# Reading an antibody interface on a DUF3892 protein

The starting design is an antibody Fv whose heavy chain (HC) and light chain (LC) loops rest on the strands and loops of a DUF3892 domain-containing protein from Clostridiaceae. Nothing here was measured: every structure and every outcome is a computed prediction.

Target: MSENSTRTIVGVIKDSNDEIEAYKLDSGEILEKEQAISLAKEGEISGVQVSTSRKGEKYLRSYPDGTKKNNLDNLPEIE

Starting design: VH: EVQLVESGGGLVQPGGSLRLSCAASGFTFSKYTIHWVRQAPGKGLEWVAAINLKKGTTYYADSVKGRFTISADTSKNTAYLQMNSLRAEDTAVYYCSRRFRIRSLDVWGQGTLVTVSS VL: DIQMTQSPSSLSASVGDRVTITCRASQDIYNLLAWYQQKPGKAPKLLIYSASTLHSGVPSRFSGSRSGTDFTLTISSLQPEDFATYYCQQGLTRLYTFGQGTKVEIK

Numbering runs sequentially along each chain, and residues without an HC or LC label are the target's.

HC Lys31, Thr33 and Asn52 hydrogen bond to the loop at Ser16 and Asn17, while HC Lys55 pairs with Asp18. HC Arg99, Ile102 and Arg103 reach Lys14, Glu21, Glu32 and Ile78. LC Tyr30, Asn31 and Leu32 gather around Ile30, and LC Arg94 pairs with Glu77.

Each round is compared with the working design, the best so far, and only improvements carry forward.

## Round 1: HC Thr33His, HC Ile102Tyr, HC Arg103Gln and LC Thr53Tyr

Do these changes weaken or strengthen binding to the target?

Prediction: They weaken it.

HC Thr33 hydrogen bonded to Ser16, HC Ile102 lay against Glu21 and Glu32, HC Arg103 bonded to the Ile78 backbone, and LC Thr53 grazed Glu32. Now the binder cannot be placed reliably. Added bulk or lost bonds could be responsible, but no change can be singled out.

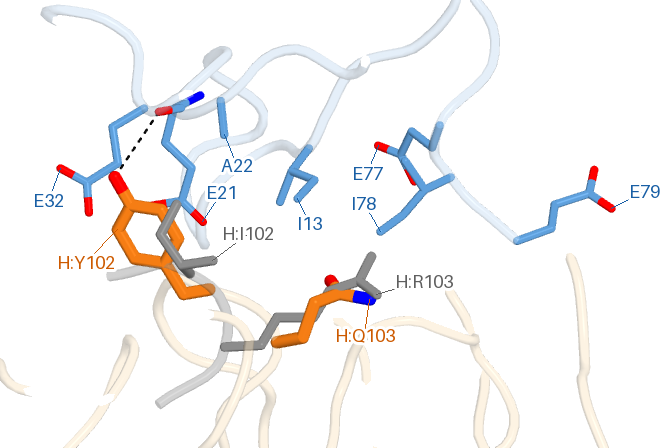
HC Ile102Tyr and Arg103Gln near Glu21, Glu32 and Ile78, with old side chains gray, new ones orange and target residues blue. These views use one predicted model apiece and draw its polar contacts as dashes; some don't hold up in repeat predictions, and the text doesn't count them.

## Round 2: HC Arg99Asp

True or false: relative to the working design, HC Arg99Asp would favor binding.

Prediction: False; it would disfavor binding.

The arginine in CDR-H3 formed a salt bridge with Glu21 and a hydrogen bond to the Lys14 backbone. With aspartate, the pose becomes uncertain. A short, negative side chain presumably cannot fill either role.

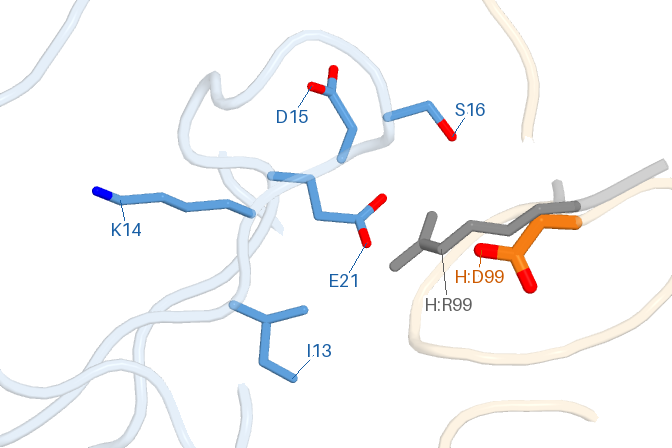
HC Arg99Asp with Lys14 and Glu21.

## Round 3: HC Lys54Gln

Will HC Lys54Gln let the binder engage the target more strongly?

Prediction: No, about as strongly.

Lysine and glutamine both rest against Asn17 from CDR-H2. That neighbor is uncharged, so the positive charge probably contributes little. Lysine stays.

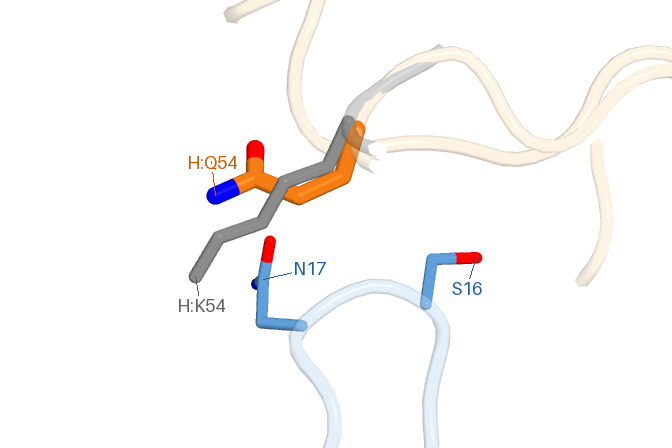
HC Lys54Gln beside Ser16 and Asn17.

## Round 4: HC Arg101Gly

Would HC Arg101Gly be a gain or a loss for binding?

Prediction: A large loss.

This arginine only brushed Glu21 and Glu32, yet with glycine no dependable pose emerges. Such faint contacts do not explain the drop. Glycine may loosen CDR-H3, or the acidic surface may favor a positive charge nearby.

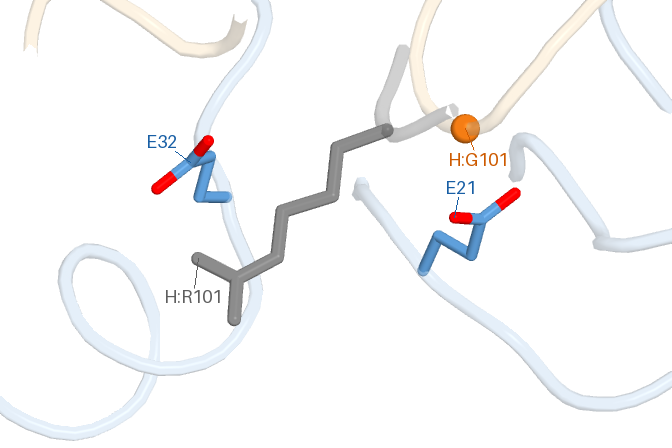
HC Arg101Gly near Glu21 and Glu32.

## Round 5: HC Arg99Lys

What would you expect HC Arg99Lys to do to the strength of binding, if anything?

Prediction: Probably weaken it greatly.

Lysine keeps the charge, but the model no longer settles on a pose. With aspartate also losing, the position seems to need arginine itself, whose broad guanidinium group can reach both Glu21 and the Lys14 backbone.

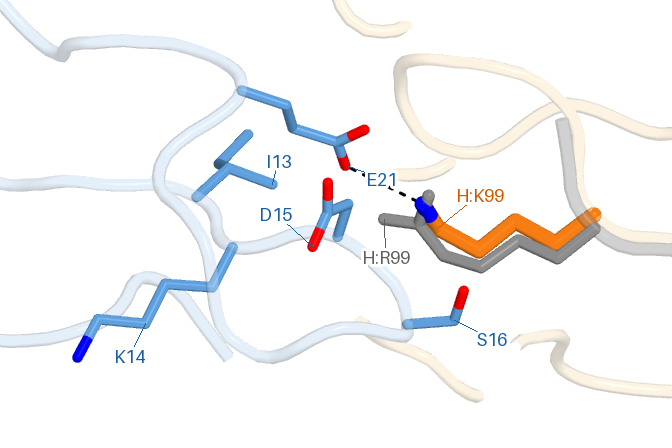
HC Arg99Lys with Lys14 and Glu21.

## Round 6: LC Arg94Asn

Does LC Arg94Asn weaken or strengthen binding?

Prediction: It strengthens it.

CDR-L3 gives up its salt bridge with Glu77, and the asparagine makes no lasting contact. However, HC Arg103 takes over Glu77, and LC Leu92 settles against Glu79. The benefit may come from this rearrangement around the target's acidic tail. The change joins the working design.

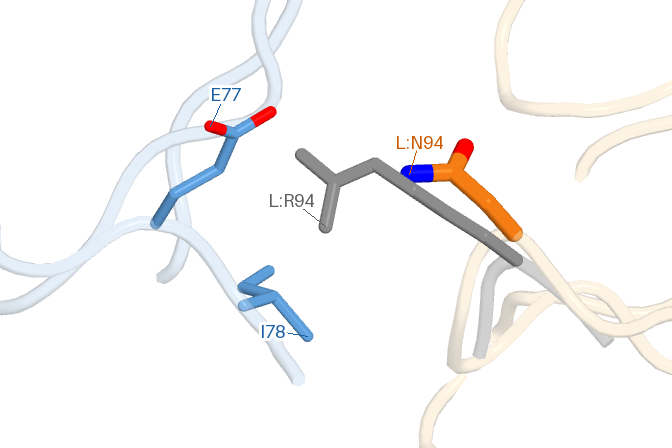
LC Arg94Asn near Glu77 and Ile78.

## Round 7: HC Lys55Arg, HC Ile102Leu, LC Tyr30Pro and LC Asn31Ile

True or false: together, these changes would favor binding.

Prediction: True.

HC position 55 trades its Asp18 salt bridge for a faint touch on Glu77. HC Leu102 keeps the packing and backbone hydrogen bond at Glu21 but leaves Glu32. In CDR-L1, proline gives up tyrosine's contacts with Lys24, Gly28 and Ile78, and isoleucine drops asparagine's bond to the Ile30 backbone. Both still lie against Ile30.

Elsewhere, LC Ser50 gains a hydrogen bond to Glu32, while HC Lys31 and Thr33 lose theirs to Asn17 and Ser16. A compact nonpolar cover may suit Ile30, but the credit belongs to the whole set, which carries forward.

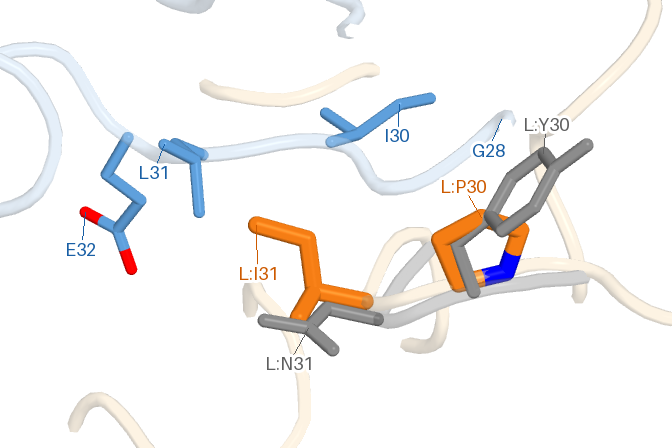
LC Tyr30Pro and Asn31Ile near Gly28 and Ile30, with the old binder laid onto the new pose.

## Round 8: HC Leu53Val

Will HC Leu53Val make the binder hold the target more strongly?

Prediction: No, about as strongly.

Neither side chain keeps in contact with the target, so shortening this CDR-H2 residue seems to cost nothing. Leucine remains.

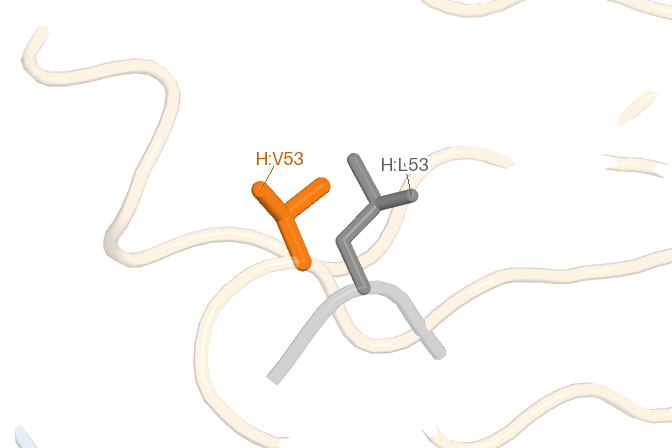
HC Leu53Val, with no target residue close enough to draw.

## Round 9: LC Leu92Glu

Is LC Leu92Glu a gain or a loss for binding?

Prediction: A heavy loss.

Leucine lightly touched Ile30, Ile78 and Glu79, whereas glutamate has no stable partner. HC Arg55, Thr57 and Tyr59 pick up Glu79, but HC Arg99 loses its bond to the Lys14 backbone. A negative charge likely fits poorly among nonpolar and acidic neighbors.

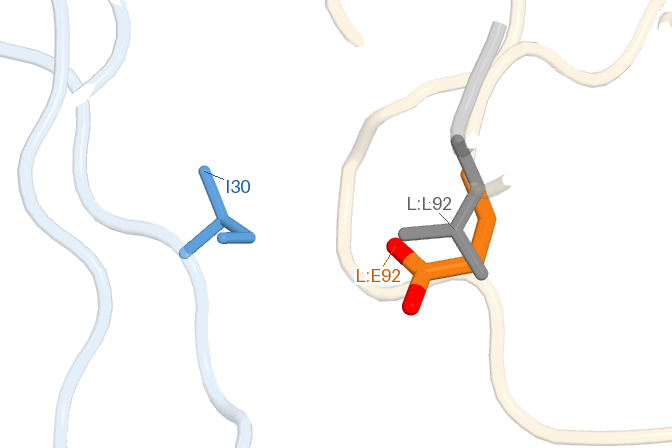
LC Leu92Glu near Ile30.

## Round 10: HC Tyr32Glu, HC Arg101Asn, LC Leu92Met and LC Asn94Phe

What, if anything, should these changes do to binding strength?

Prediction: Probably weaken it.

HC Glu32 still hydrogen bonds to Ser16 but lacks the tyrosine's packing. LC Met92 sits more firmly on Ile30, while HC Asn101 and LC Phe94 only skim Glu21 and Glu79, like their predecessors. The set makes the binder more negative against an acidic surface, a plausible cost, though no change is tested alone.

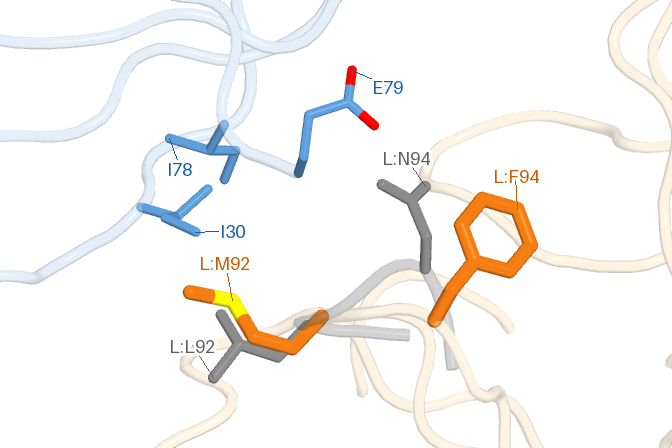
LC Leu92Met and Asn94Phe with Ile30, Ile78 and Glu79.

## Round 11: LC Ile31Leu

Does LC Ile31Leu strengthen binding or weaken it?

Prediction: It weakens it.

The new leucine keeps Ile30 and also reaches the target's Leu31. HC Leu102 adds packing on Glu32, and LC Asn94 bonds to Glu79. These added contacts do not explain the loss; side-chain shape may matter.

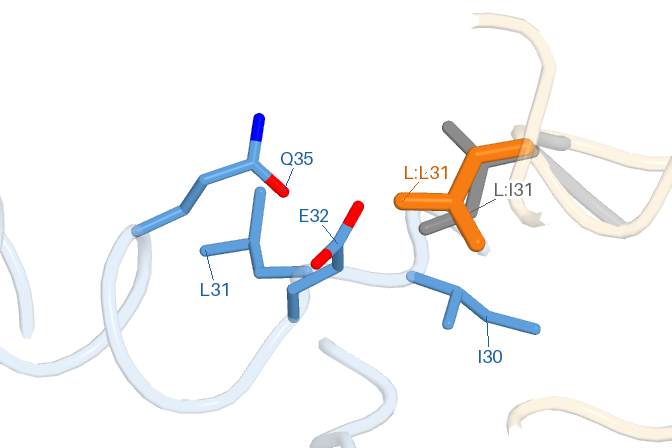
LC Ile31Leu beside the target's Ile30, Leu31 and Glu32.

## Round 12: LC Ile31Gln

True or false: LC Ile31Gln would favor binding.

Prediction: False; binding would be essentially unaffected.

Glutamine lies against Ile30 and hydrogen bonds to its backbone, as the original asparagine did. HC Leu102 gains Glu32, while LC Leu32 slips off Ile30. The gains and losses may cancel, and the position apparently need not be nonpolar. Isoleucine stays.

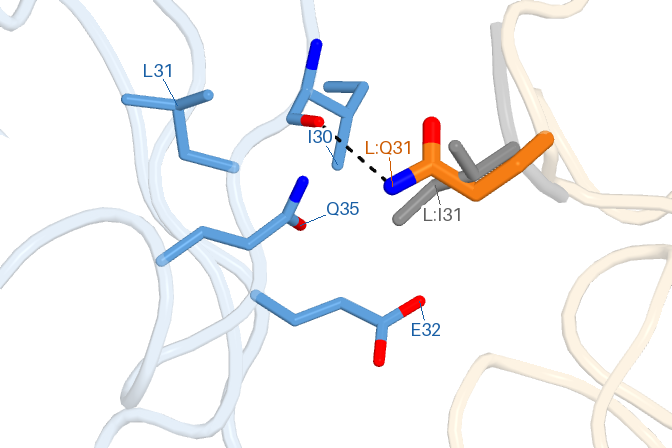
LC Ile31Gln beside the target's Ile30, Leu31 and Glu32.

## Round 13: LC Leu32Ser

Will LC Leu32Ser tighten the binder's hold on the target?

Prediction: No, it should bind far less strongly.

Leucine covered Ile13 and Ile30, a hydrophobic patch on the target's strands. With serine, the binder's position is in doubt. A small hydroxyl side chain probably leaves that patch poorly covered.

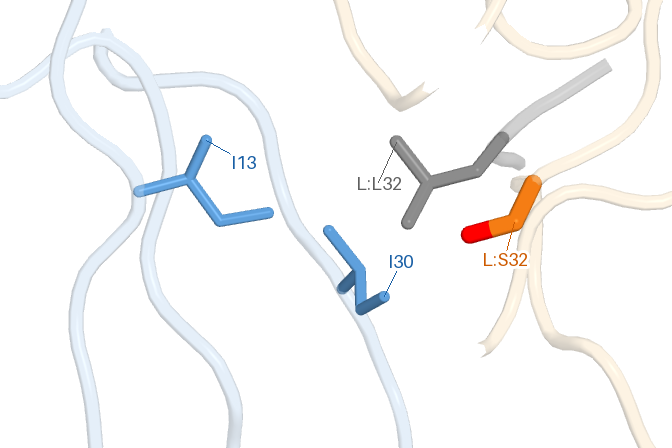
LC Leu32Ser with Ile13 and Ile30.

## Round 14: LC Leu32Val

Would LC Leu32Val be a gain or a loss?

Prediction: Neither one.

Valine reaches the same isoleucines as leucine, though only lightly. Set beside serine, this suggests that nonpolar character matters more here than exact length. The working design keeps leucine.

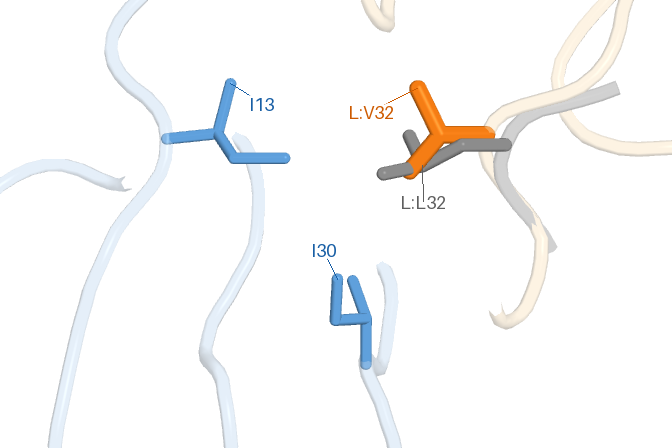
LC Leu32Val with Ile13 and Ile30.

## Round 15: HC Tyr59Phe, HC Leu102Phe, HC Arg103Thr and LC Ser50Gly

How would you expect these changes to affect binding, if at all?

Prediction: They probably weaken it.

HC Phe59 gains Glu79, and HC Phe102 adds Glu32 while keeping Glu21. But HC Thr103 loses arginine's bond to the Ile78 backbone, and LC Gly50 loses serine's bond to Glu32. HC Arg99 shifts toward Ile78 and gives up its Glu21 salt bridge, while LC Leu32 leaves Ile30. These losses may outweigh the new contacts, though the blame cannot be divided.

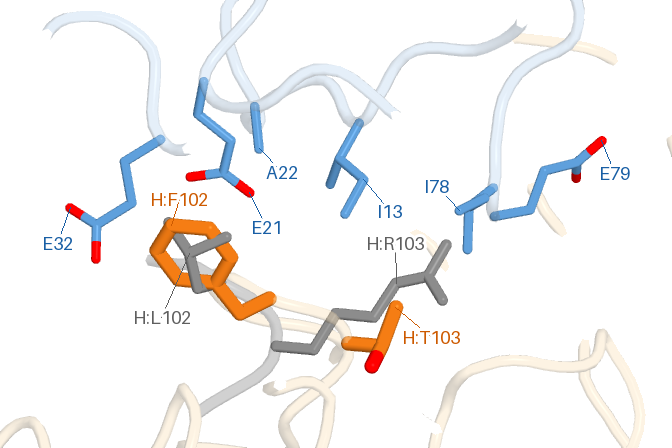
HC Leu102Phe and Arg103Thr near Glu21, Glu32, Ile78 and Glu79.

## Round 16: LC His55Gln

Does LC His55Gln weaken or strengthen binding?

Prediction: Neither; it holds steady.

This CDR-L2 position makes no persistent target contact with either side chain, which likely explains its indifference. Histidine is kept.

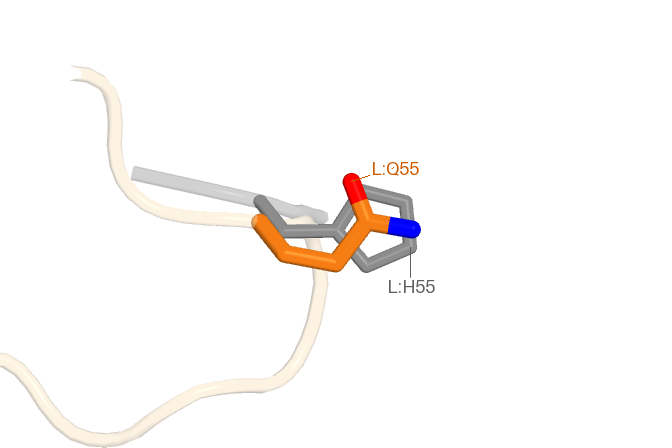
LC His55Gln, with no target residue within drawing range.

## Round 17: LC Tyr96Leu

True or false: LC Tyr96Leu would favor binding.

Prediction: True.

Neither residue has a steady target contact. Yet HC Thr33 regains its hydrogen bonds to Ser16, and HC Lys54 bonds to the Asn17 backbone, while HC Tyr32 and Arg103 lose packing on Ser16 and Ile78. Position 96 typically lies between the antibody's chains, so a smaller residue may let the HC loops reseat. Leucine enters the working design.

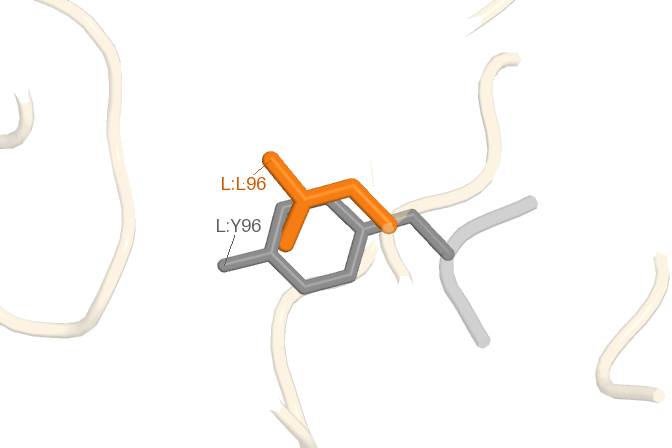
LC Tyr96Leu, with no target residue near enough to show.

## Round 18: LC Ile31Tyr

Will LC Ile31Tyr let the binder engage more strongly?

Prediction: No, far less strongly.

Isoleucine now rested against both Ile30 and Glu32; tyrosine yields no trustworthy pose. The ring may be too bulky. Since glutamine is tolerated and leucine is not, fit seems to count for more than hydrophobicity.

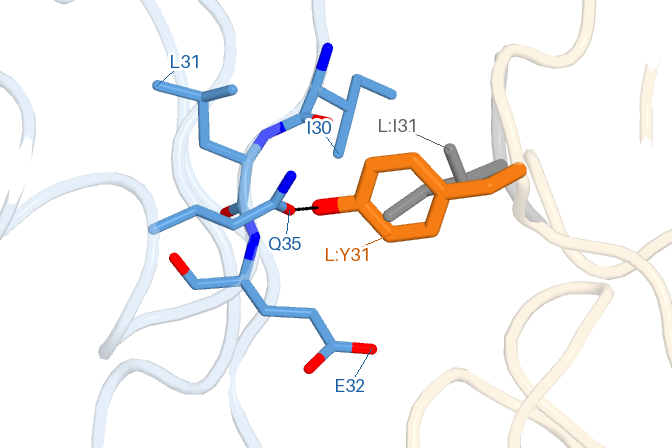
LC Ile31Tyr beside the target's Ile30, Leu31 and Glu32.

## The resulting design

The best design comes from round 17 and carries HC Lys55Arg and Ile102Leu with LC Tyr30Pro, Asn31Ile, Arg94Asn and Tyr96Leu. It is predicted to bind far better than the start, with a confidently modelled interface.

Final design: VH: EVQLVESGGGLVQPGGSLRLSCAASGFTFSKYTIHWVRQAPGKGLEWVAAINLKRGTTYYADSVKGRFTISADTSKNTAYLQMNSLRAEDTAVYYCSRRFRLRSLDVWGQGTLVTVSS VL: DIQMTQSPSSLSASVGDRVTITCRASQDIPILLAWYQQKPGKAPKLLIYSASTLHSGVPSRFSGSRSGTDFTLTISSLQPEDFATYYCQQGLTNLLTFGQGTKVEIK

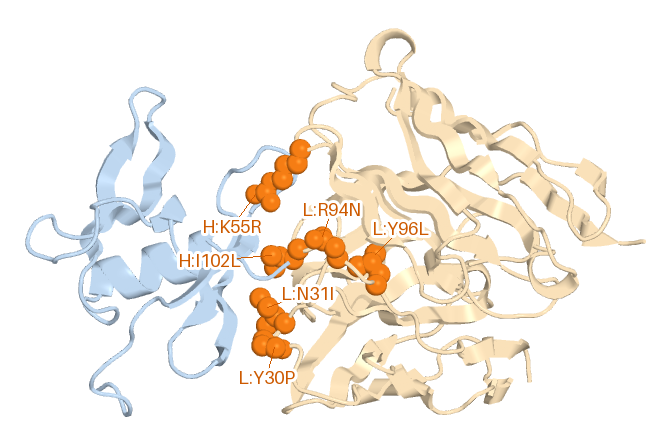
The whole final complex, with the target pale blue, the binder pale orange and side chains that differ from the start as orange spheres.

## What does this target want from a binder?

The predictions favor arginines facing its acidic surface. HC Arg99, which holds Glu21 and the Lys14 backbone, has the clearest support, and HC Arg101 appears to matter despite little contact. In the final model, HC Arg55 pairs with Asp18, Glu77 and Glu79 despite the nearby Lys14, HC Arg103 bonds to the Ile78 backbone, and LC Arg66 pairs with Glu29. The exception is LC position 94, where asparagine fares better than arginine.

They also favor modest nonpolar side chains over Ile13 and Ile30: leucine or valine at LC 32, supported by HC Leu102 and LC Pro30, with isoleucine or glutamine at LC 31. Hydrogen bonds from HC Thr33 and Lys54 hold Ser16 and Asn17, apparently helped by leucine at LC 96, and LC Ser50 bonds to Glu32.

The predictions argue against lysine or aspartate at HC 99, glycine at HC 101, leucine or tyrosine at LC 31, serine at LC 32 and glutamate at LC 92.